Target: HTH marR-type domain-containing protein, from Sphingomonas: MFVEPRWDMLLDLYVARLKELKISVSSLCVAANIPTTTALRHIAELVQHGEIKRTPDPTDQRRAFLDLSDHTFARMNDWIDHCL
Starting design, an antibody Fv with heavy chain (HC) and light chain (LC), each numbered sequentially: VH: QVQLVQSGAEVKKPGSSVKVSCKASGGSIDDFETSWVRQAPGQGLEWMGWILSIYDVTNYAQKFQGRVIITADESSNTAYMELNSLKSEDTAVYYCAKADLEIDLYRDTLGSMGLDIWGQGTMVTVSS VL: DIVLTQTPLSLPVSLGDQASISCRSSQSLLHSDGNTYLHWYLQKPGQSPKLLIYKVSNRDSGVPDRFSGSGSGTDFTLKISRVEAEDLGVYFCSQESHSEPETFGAGTKLELK

Predicted starting complex, target first:
């Protein structure tokens, strides 16, 4: 009830970006701790809406990396500054 | 349970193209990997390619690279396989099949767990 | 491409016999994480293939426990402890390496003597 998986995914990506870490699709799915197909749908929705970017690995088509869009990163900075 | 229903049999001339459809019900095509496999009369199974439709990612067998196009349409819940420049040796039954996805944390990839649901097959006959 | 070689190509049996089918890969299918993506299918006459075993030894839902898979590296075996009439047909092994195209063995026909 108090957990919003899409917000948790954005927070995980926000922290990763601050730490300069690459986050894979598979790693984000596991971190979300929800069924894989549900996590994949949330990621696809976030990509479609421009909140995050998916970058395929050219050497392994089954792997891709995720990062916040610059727009969403800036928006999250504003939200966190406002709340703190 | 997911079911896959394919389009009907086709007779084609050499040099033409065929597009076979694979409609899913009981689940979304975005939730699984769809593969295309063919079987020439009296012969074994030959993998052609797969699509991970949620991200529109495809992978083709080298033999078919440049001749096959695998697509998916989420709005109709249907996957497609188009084979161009048909030859008589392309006469076969064409199957679509789904695989559930598994997360491979070591390789950071999505893997499959075998093709657990198959369509009924579509006979494509190429003759002059 | 990874070549899968099945032996025998034809296996005549009597009902109630134990059957053993071999699949040998041209290169190791062992992944560094310990997984091996080697699967087994049964195709009965006039039907689509059906998954029996995935990842070497895991039975698909509804598959009887008389079917068992084993092996590692390049050598894999499917065993049927007591063949029933419904088990007759062609058995295929397949592999999916993430770095190589997916391939199938040529098939083993399980048939009555």
């Amino acid at each position: 009830m108090f957990v919003e998986p899409r917000w948790d995914m954005l927070l995980d990506l926000y922290v990763a970006r601050l730490k300069e870490l690459k986050i894979s699709v598979s790693s984000l799915c596991v971190a979300a701790n929800i069924p894989t197909t549900t996590a994949l749908r949330h990621i696809a929705e976030l990509v479609q809406h421009g909140e995050i970017k998916r970058t395929p690995d050219p050497t392994d088509q089954r792997r891709a990396f995720l990062d916040l869009s610059d727009h969403t990163f800036a928006r999250m900075n504003d939200w966190i500054d406002h709340c703190l | 349970q997911v079911q896959l229903v394919q389009s009907g049999a086709e007779v084609k001339k050499p040099g033409s193209s065929v597009k076979v459809s694979c409609k899913a019900s009981g689940g979304s095509i975005d939730d699984f990997e769809t593969s295309w496999v063919r079987q020439a009369p009296g012969q074994g199974l030959e993998w052609m390619g797969w699509i991970l439709s949620i991200y529109d990612v495809t992978n083709y067998a080298q033999k078919f690279q440049g001749r096959v196009i695998i697509t998916a349409d989420e709005s109709s819940n249907t996957a497609y396989m188009e084979l161009n420049s048909l030859k008589s040796e392309d006469t076969a039954v064409y199957y679509c099949a789904k695989a559930d996805l598994e997360i491979d944390l070591y390789r950071d990839t999505l893997g499959s767990m075998g093709l657990d649901i198959w369509g009924q097959g579509t006979m494509v006959t190429v003759s002059s | 491409d990874i070549v899968l070689t099945q032996t025998p190509l034809s296996l005549p049996v009597s009902l109630g016999d134990q059957a053993s089918i071999s699949c040998r890969s041209s290169q190791s299918l062992l992944h560094s994480d310990g997984n091996t993506y080697l699967h087994w299918y049964l195709q009965k006459p006039g039907q689509s293939p059906k998954l029996l075993i995935y990842k070497v030894s895991n039975r698909d839902s509804g598959v009887p426990d008389r079917f068992s898979g084993s092996g590692s590296g390049t050598d894999f075996t499917l065993k049927i402890s007591r063949v029933e009439a419904e088990d007759l047909g062609v058995y295929f092994c397949s592999q999916e390496s993430h770095s190589e195209p997916e391939t199938f063995g040529a098939g083993t026909k399980l048939e009555l003597k």

Every structure and every verdict on binding below is computed by a model that rates the interface; none of it is measured.

The first step makes two changes, HC S28W and HC L101R. They are evaluated together for their effect on binding to the target, and the predicted call is unfavorable. S28 sits in CDR-H1 and only grazes target R41; L101, in CDR-H3, lightly touches target L40. The model cannot place either new side chain with confidence. One plausible reason is that two large side chains, one of them charged, are forced into places where small or greasy ones made only light contact. The pair was not split, so neither change can be blamed alone. The starting design remains the template.

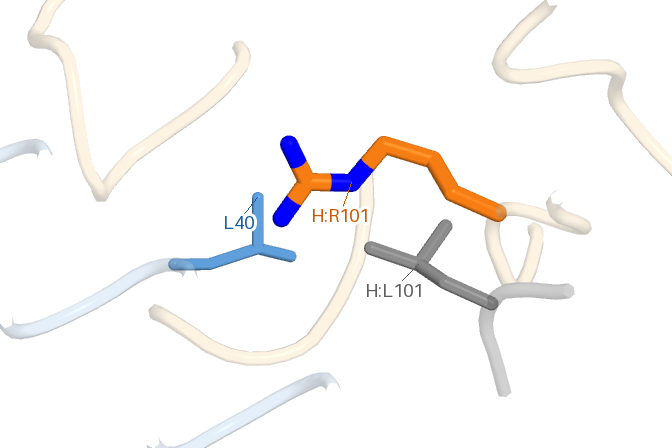
Close-up of HC L101R near target L40, with the old side chain gray, the new one orange and the target's residue blue. In every panel, a dashed line is a polar contact in that particular model; a bond that most other predictions lack is treated as absent in the text.

The next step is a single change in CDR-H3, HC D108R. The variant is scored against the template, and its predicted binding is judged worse. D108 is a busy residue: it hydrogen-bonds with target S24, S26 and S27, adds a backbone hydrogen bond to S26, and rests against target R63. The arginine has no reliable modelled position. Swapping an acid for a base beside R63 probably replaces attraction with repulsion. The template is unchanged.

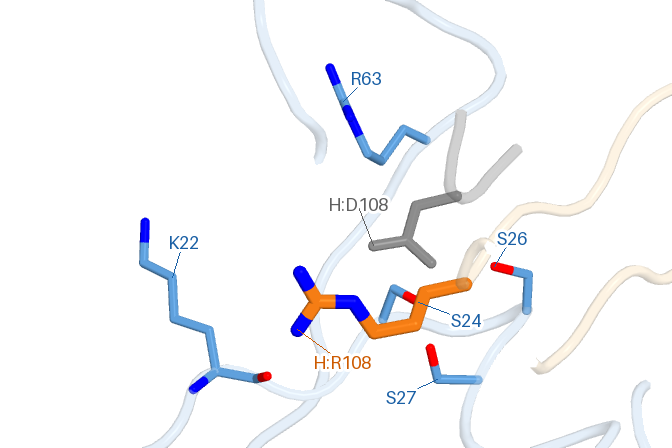
Close-up of HC D108R, laid onto the earlier design's pose, with target K22, S24, S26, S27 and R63.

Now HC E33L in CDR-H1 is combined with HC D108P. With the template as the point of comparison, the predicted binding outcome is a loss. In the template, E33 forms a salt bridge with target R62, while D108 holds the serines and R63 as before. Neither leucine nor proline can carry a negative charge, so both changes likely remove partners that the target's arginines favor. The model is unsure where the new side chains go, and the step does not separate their effects. Neither is kept.

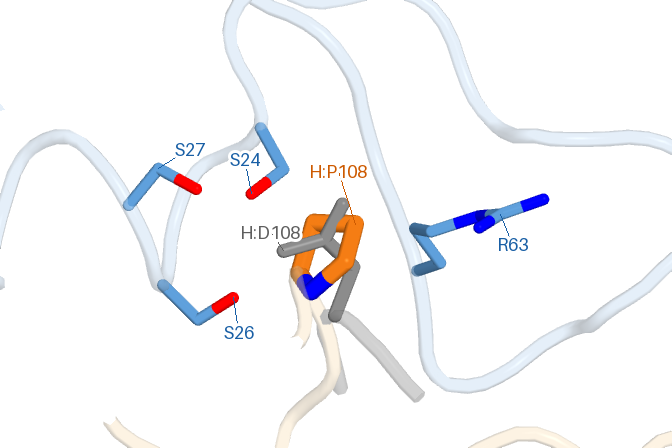
Close-up of HC D108P with target S24, S26, S27 and R63.

A gentler swap at the same position, HC D108S, comes with HC L110H, also in CDR-H3. Predicted binding after the two changes is weaker. Serine is still polar, but it is shorter than aspartate and uncharged. L110 packs on target L40 and shares a backbone-to-backbone hydrogen bond with target R62; histidine is a more polar side chain to set against a leucine. Those differences may explain the loss, though the new poses are uncertain and the two changes cannot be told apart. The template stands.

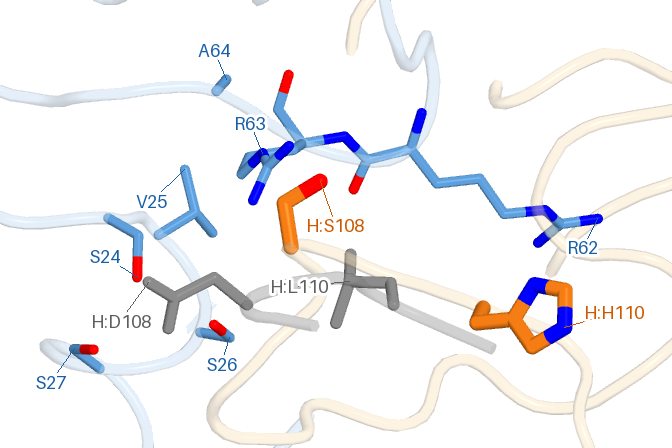
Close-up of HC D108S and HC L110H, laid onto the earlier design's pose, with target S24, V25, S26, S27, R62, R63 and A64.

HC D108W puts a large aromatic at this position: predicted binding deteriorates versus the template. Tryptophan brings bulk but no negative charge, and it probably cannot stand in for aspartate among the target's serines and beside R63. Its placement is again not trustworthy. D108 stays.

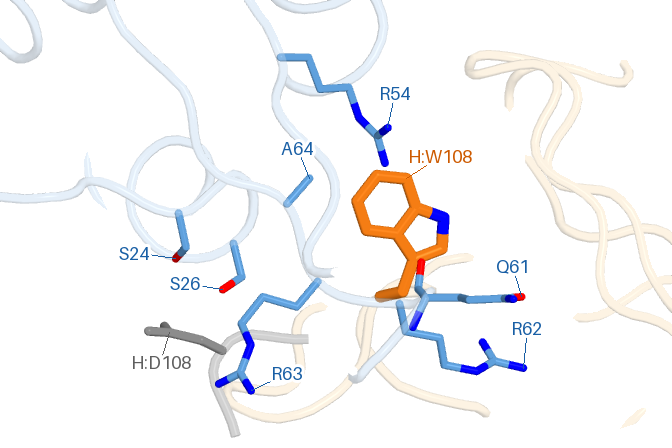
Close-up of HC D108W, laid onto the earlier design's pose, with target S24, S26, R54, Q61, R62, R63 and A64.

HC L110I is a subtle change, one greasy side chain for another of the same size but different branching. It is evaluated for its effect on binding to the target, and the predicted call is favorable. L110 packs on target L40; I110 keeps that contact, adds target V25 and S26, and retains the backbone-to-backbone hydrogen bond with R62. The isoleucine's shape may simply suit this nonpolar patch better. HC L110I is carried forward, and the design containing it becomes the template.

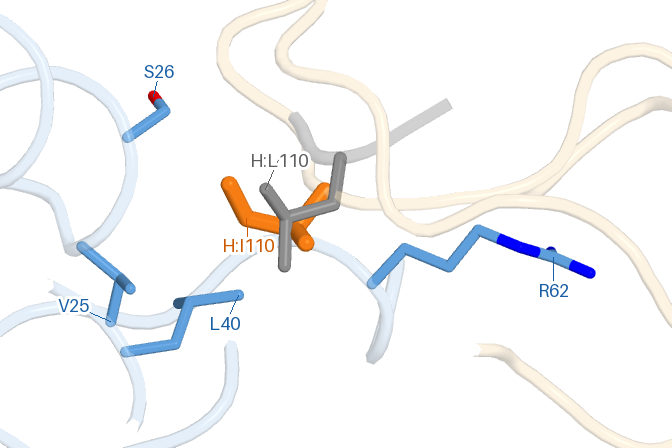
Close-up of HC L110I with target V25, S26, L40 and R62.

The following step pairs HC W50F in CDR-H2 with HC S112Y in CDR-H3. The double variant is scored against the new template, and its predicted binding is judged far worse. W50 lies against target Q61 and R62, and S112 lightly touches R62. Phenylalanine is a smaller aromatic and may cover less of that polar pair, while tyrosine adds bulk nearby. Neither has a dependable modelled position, and the large loss belongs to the pair. Both changes are dropped.

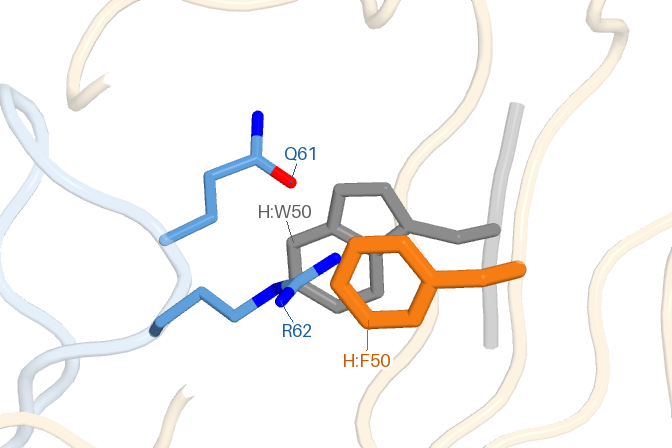
Close-up of HC W50F with target Q61 and R62.

HC R107Y, in CDR-H3, comes next. With the template as the point of comparison, the predicted binding outcome is a loss. In the starting design R107 forms a salt bridge with target D60, but in the current template it only brushes target R63. The tyrosine cannot be placed confidently. With so little contact at stake, the modelled contacts do not really explain the result. R107 is kept.

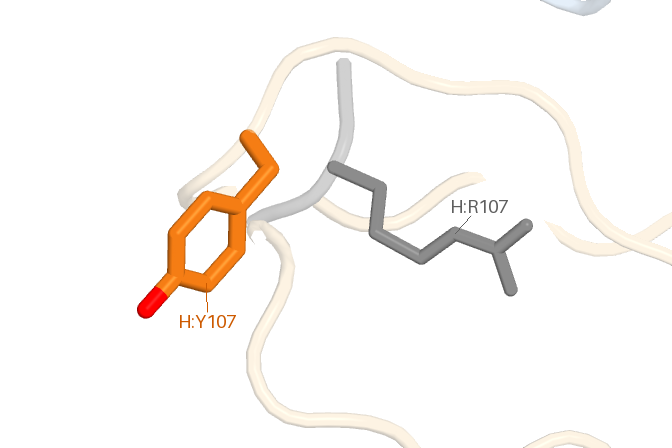
Close-up of HC R107Y, with no target residue close enough to be drawn.

HC I103Y changes a CDR-H3 residue that packs on target S26, C29, V30 and T36. Predicted binding after this change is far weaker. The new side chain has no confident position. Tyrosine is larger than isoleucine and carries a polar hydroxyl, so it may be a poor fit for a spot that a compact, greasy side chain fills. I103 remains in the template.

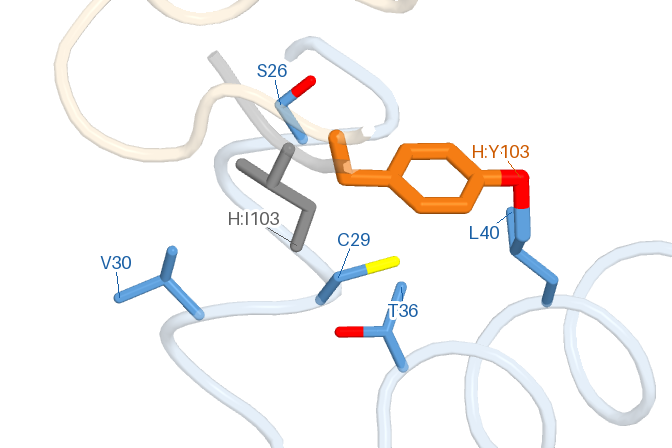
Close-up of HC I103Y with target S26, C29, V30, T36 and L40.

HC I54M in CDR-H2 and HC G111E in CDR-H3 are tried together: predicted binding deteriorates versus the template. I54 packs on target L40 and R41, and G111 just touches target R62. Methionine is still greasy, and a glutamate near an arginine might have been expected to help, so the contacts offer no clear reason for the loss. With both poses uncertain, the responsible change stays unknown. Neither is adopted.

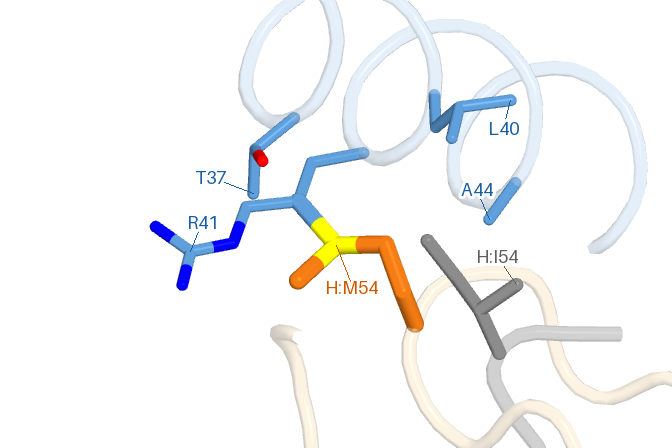
Close-up of HC I54M with target T37, L40, R41 and A44.

The same CDR-H2 position changes again in HC I54R, alongside HC T109K in CDR-H3. The two are evaluated for their effect on binding to the target, and the predicted call is strongly unfavorable. I54 rests on target L40 and R41; T109 rests on target R62 and R63. Each change brings a positive charge close to target arginines, so repulsion is a likely cause, although the new side chains are not placed reliably and the changes were not tested singly. The template holds.

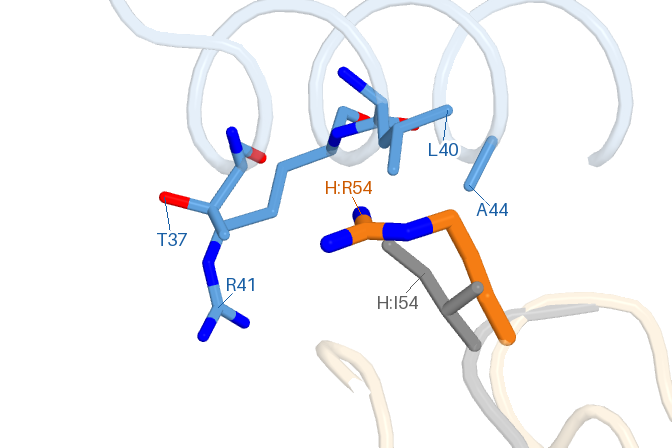
Close-up of HC I54R, laid onto the earlier design's pose, with target T37, L40, R41 and A44.

Two conservative changes follow, HC Y55F in CDR-H2 and HC I103L in CDR-H3. The double variant is scored against the template, and its predicted binding is judged far better. Y55 packs on target L40, I43, A44 and R54; F55 keeps all four and adds V25. L103 touches the same residues as I103 did. Nearby, HC L105 gains target S27 while HC I110 loses L40. Shedding a hydroxyl beside mostly nonpolar residues may help, but the credit belongs to the pair. Both changes are carried forward with HC L110I.

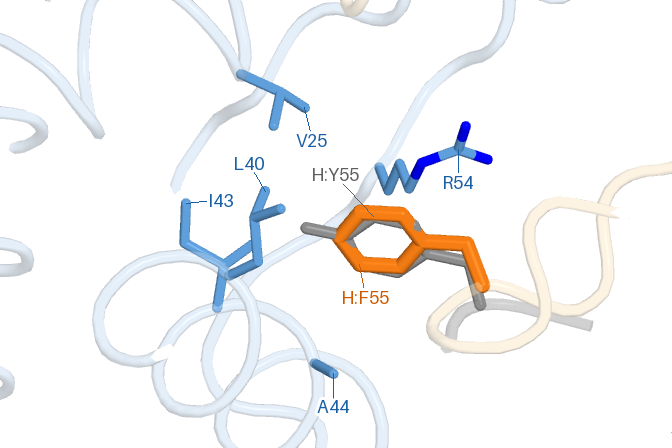
Close-up of HC Y55F with target V25, L40, I43, A44 and R54.

Attention moves to the light chain with LC S99G, in CDR-L3. With the template as the point of comparison, the predicted binding outcome is a wash. S99 makes only a faint contact with target D60, and so does G99, which fits a change that matters little. It is not carried forward.

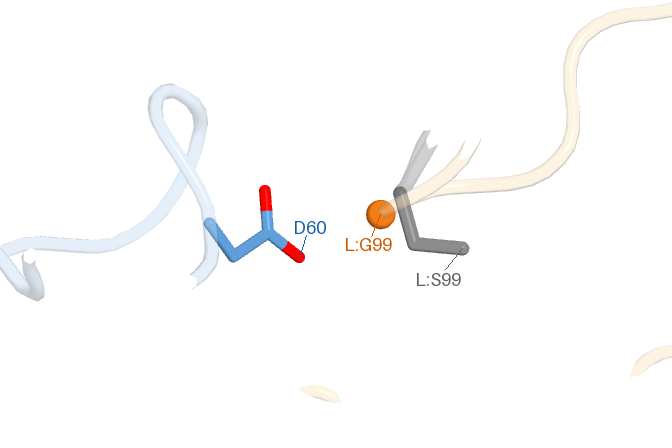
Close-up of LC S99G with target D60.

HC G111N returns to the CDR-H3 position beside target R62. Predicted binding after this change is stronger. Yet G111 and N111 both touch R62 only lightly, so the contacts do not account for the gain. HC G111N joins the template.

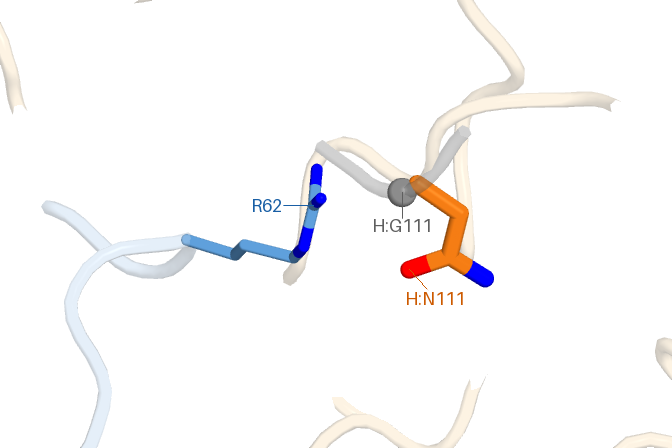
Close-up of HC G111N with target R62.

HC L105G strips a CDR-H3 side chain down to almost nothing: predicted binding holds about steady versus the template. L105 packs on target S27 and V30, while G105 barely reaches S26. Losing that contact at no clear cost suggests it contributes little here. The template keeps L105.

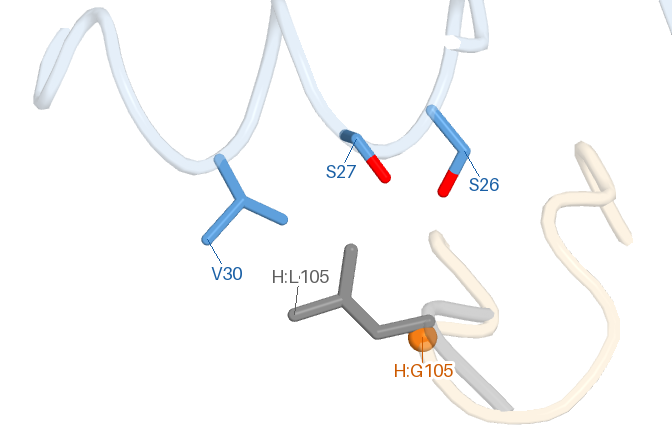
Close-up of HC L105G with target S26, S27 and V30.

HC D31H in CDR-H1 and HC T109H in CDR-H3 are evaluated together for their effect on binding to the target, and the predicted call is strongly unfavorable. D31 packs on target T37 and forms a salt bridge with target R41; H31 keeps only the packing. T109 packs on target R62 and R63 and makes a backbone hydrogen bond to S26; H109 still packs on R62 but trades the rest for contacts with D60, including a hydrogen bond. HC V57 also loses target Q61. The lost acid beside R41 is a likely contributor, but the pair leaves the shares unresolved. Neither change is kept.

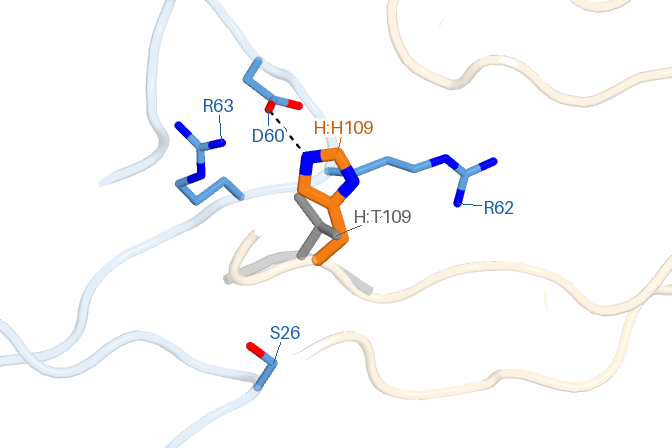
Close-up of HC T109H with target S26, D60, R62 and R63.

The best design overall therefore carries HC L110I, Y55F, I103L and G111N, and is predicted to bind far better than the starting one: VH: QVQLVQSGAEVKKPGSSVKVSCKASGGSIDDFETSWVRQAPGQGLEWMGWILSIFDVTNYAQKFQGRVIITADESSNTAYMELNSLKSEDTAVYYCAKADLELDLYRDTINSMGLDIWGQGTMVTVSS VL: DIVLTQTPLSLPVSLGDQASISCRSSQSLLHSDGNTYLHWYLQKPGQSPKLLIYKVSNRDSGVPDRFSGSGSGTDFTLKISRVEAEDLGVYFCSQESHSEPETFGAGTKLELK

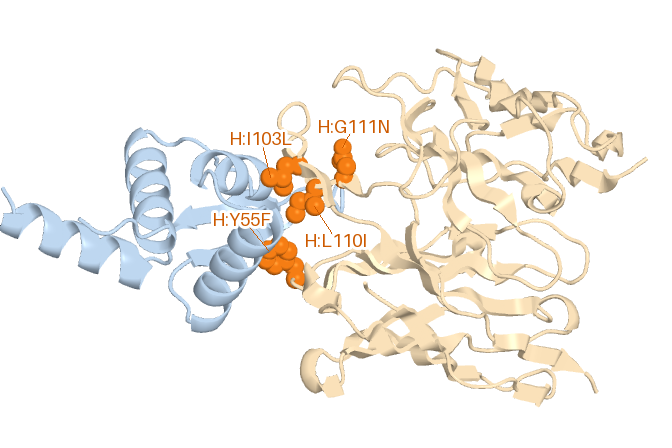
The whole final complex, target pale blue and binder pale orange, with the side chains that differ from the start as orange spheres.

What does this target want from a binder? The predictions favor greasy side chains over its nonpolar helix surface. HC F55 covers target V25, L40, I43 and A44; HC I54 covers L40, R41 and A44; HC L103 fills the spot lined by S26, C29, V30 and T36. At 103, isoleucine and leucine both serve, while tyrosine fares far worse. At 110, isoleucine is preferred to leucine.

Around that surface, the target's arginines call for acids. HC D31 pairs with R41, and HC E33 and LC E102 pair with R62. HC D108 is the clearest case: arginine and tryptophan each lose there alone, and proline and serine lose in company, so aspartate is best left in place. HC W50, lying on Q61 and R62, also looks worth keeping, though its only replacement was tested with another change.

The predictions warn against adding positive charge near R41, R62 and R63, and against polar or bulky replacements in the greasy spots. HC L105 and LC S99 appear more tolerant, at least of glycine. Asparagine at HC 111 is favored for reasons the contacts do not show.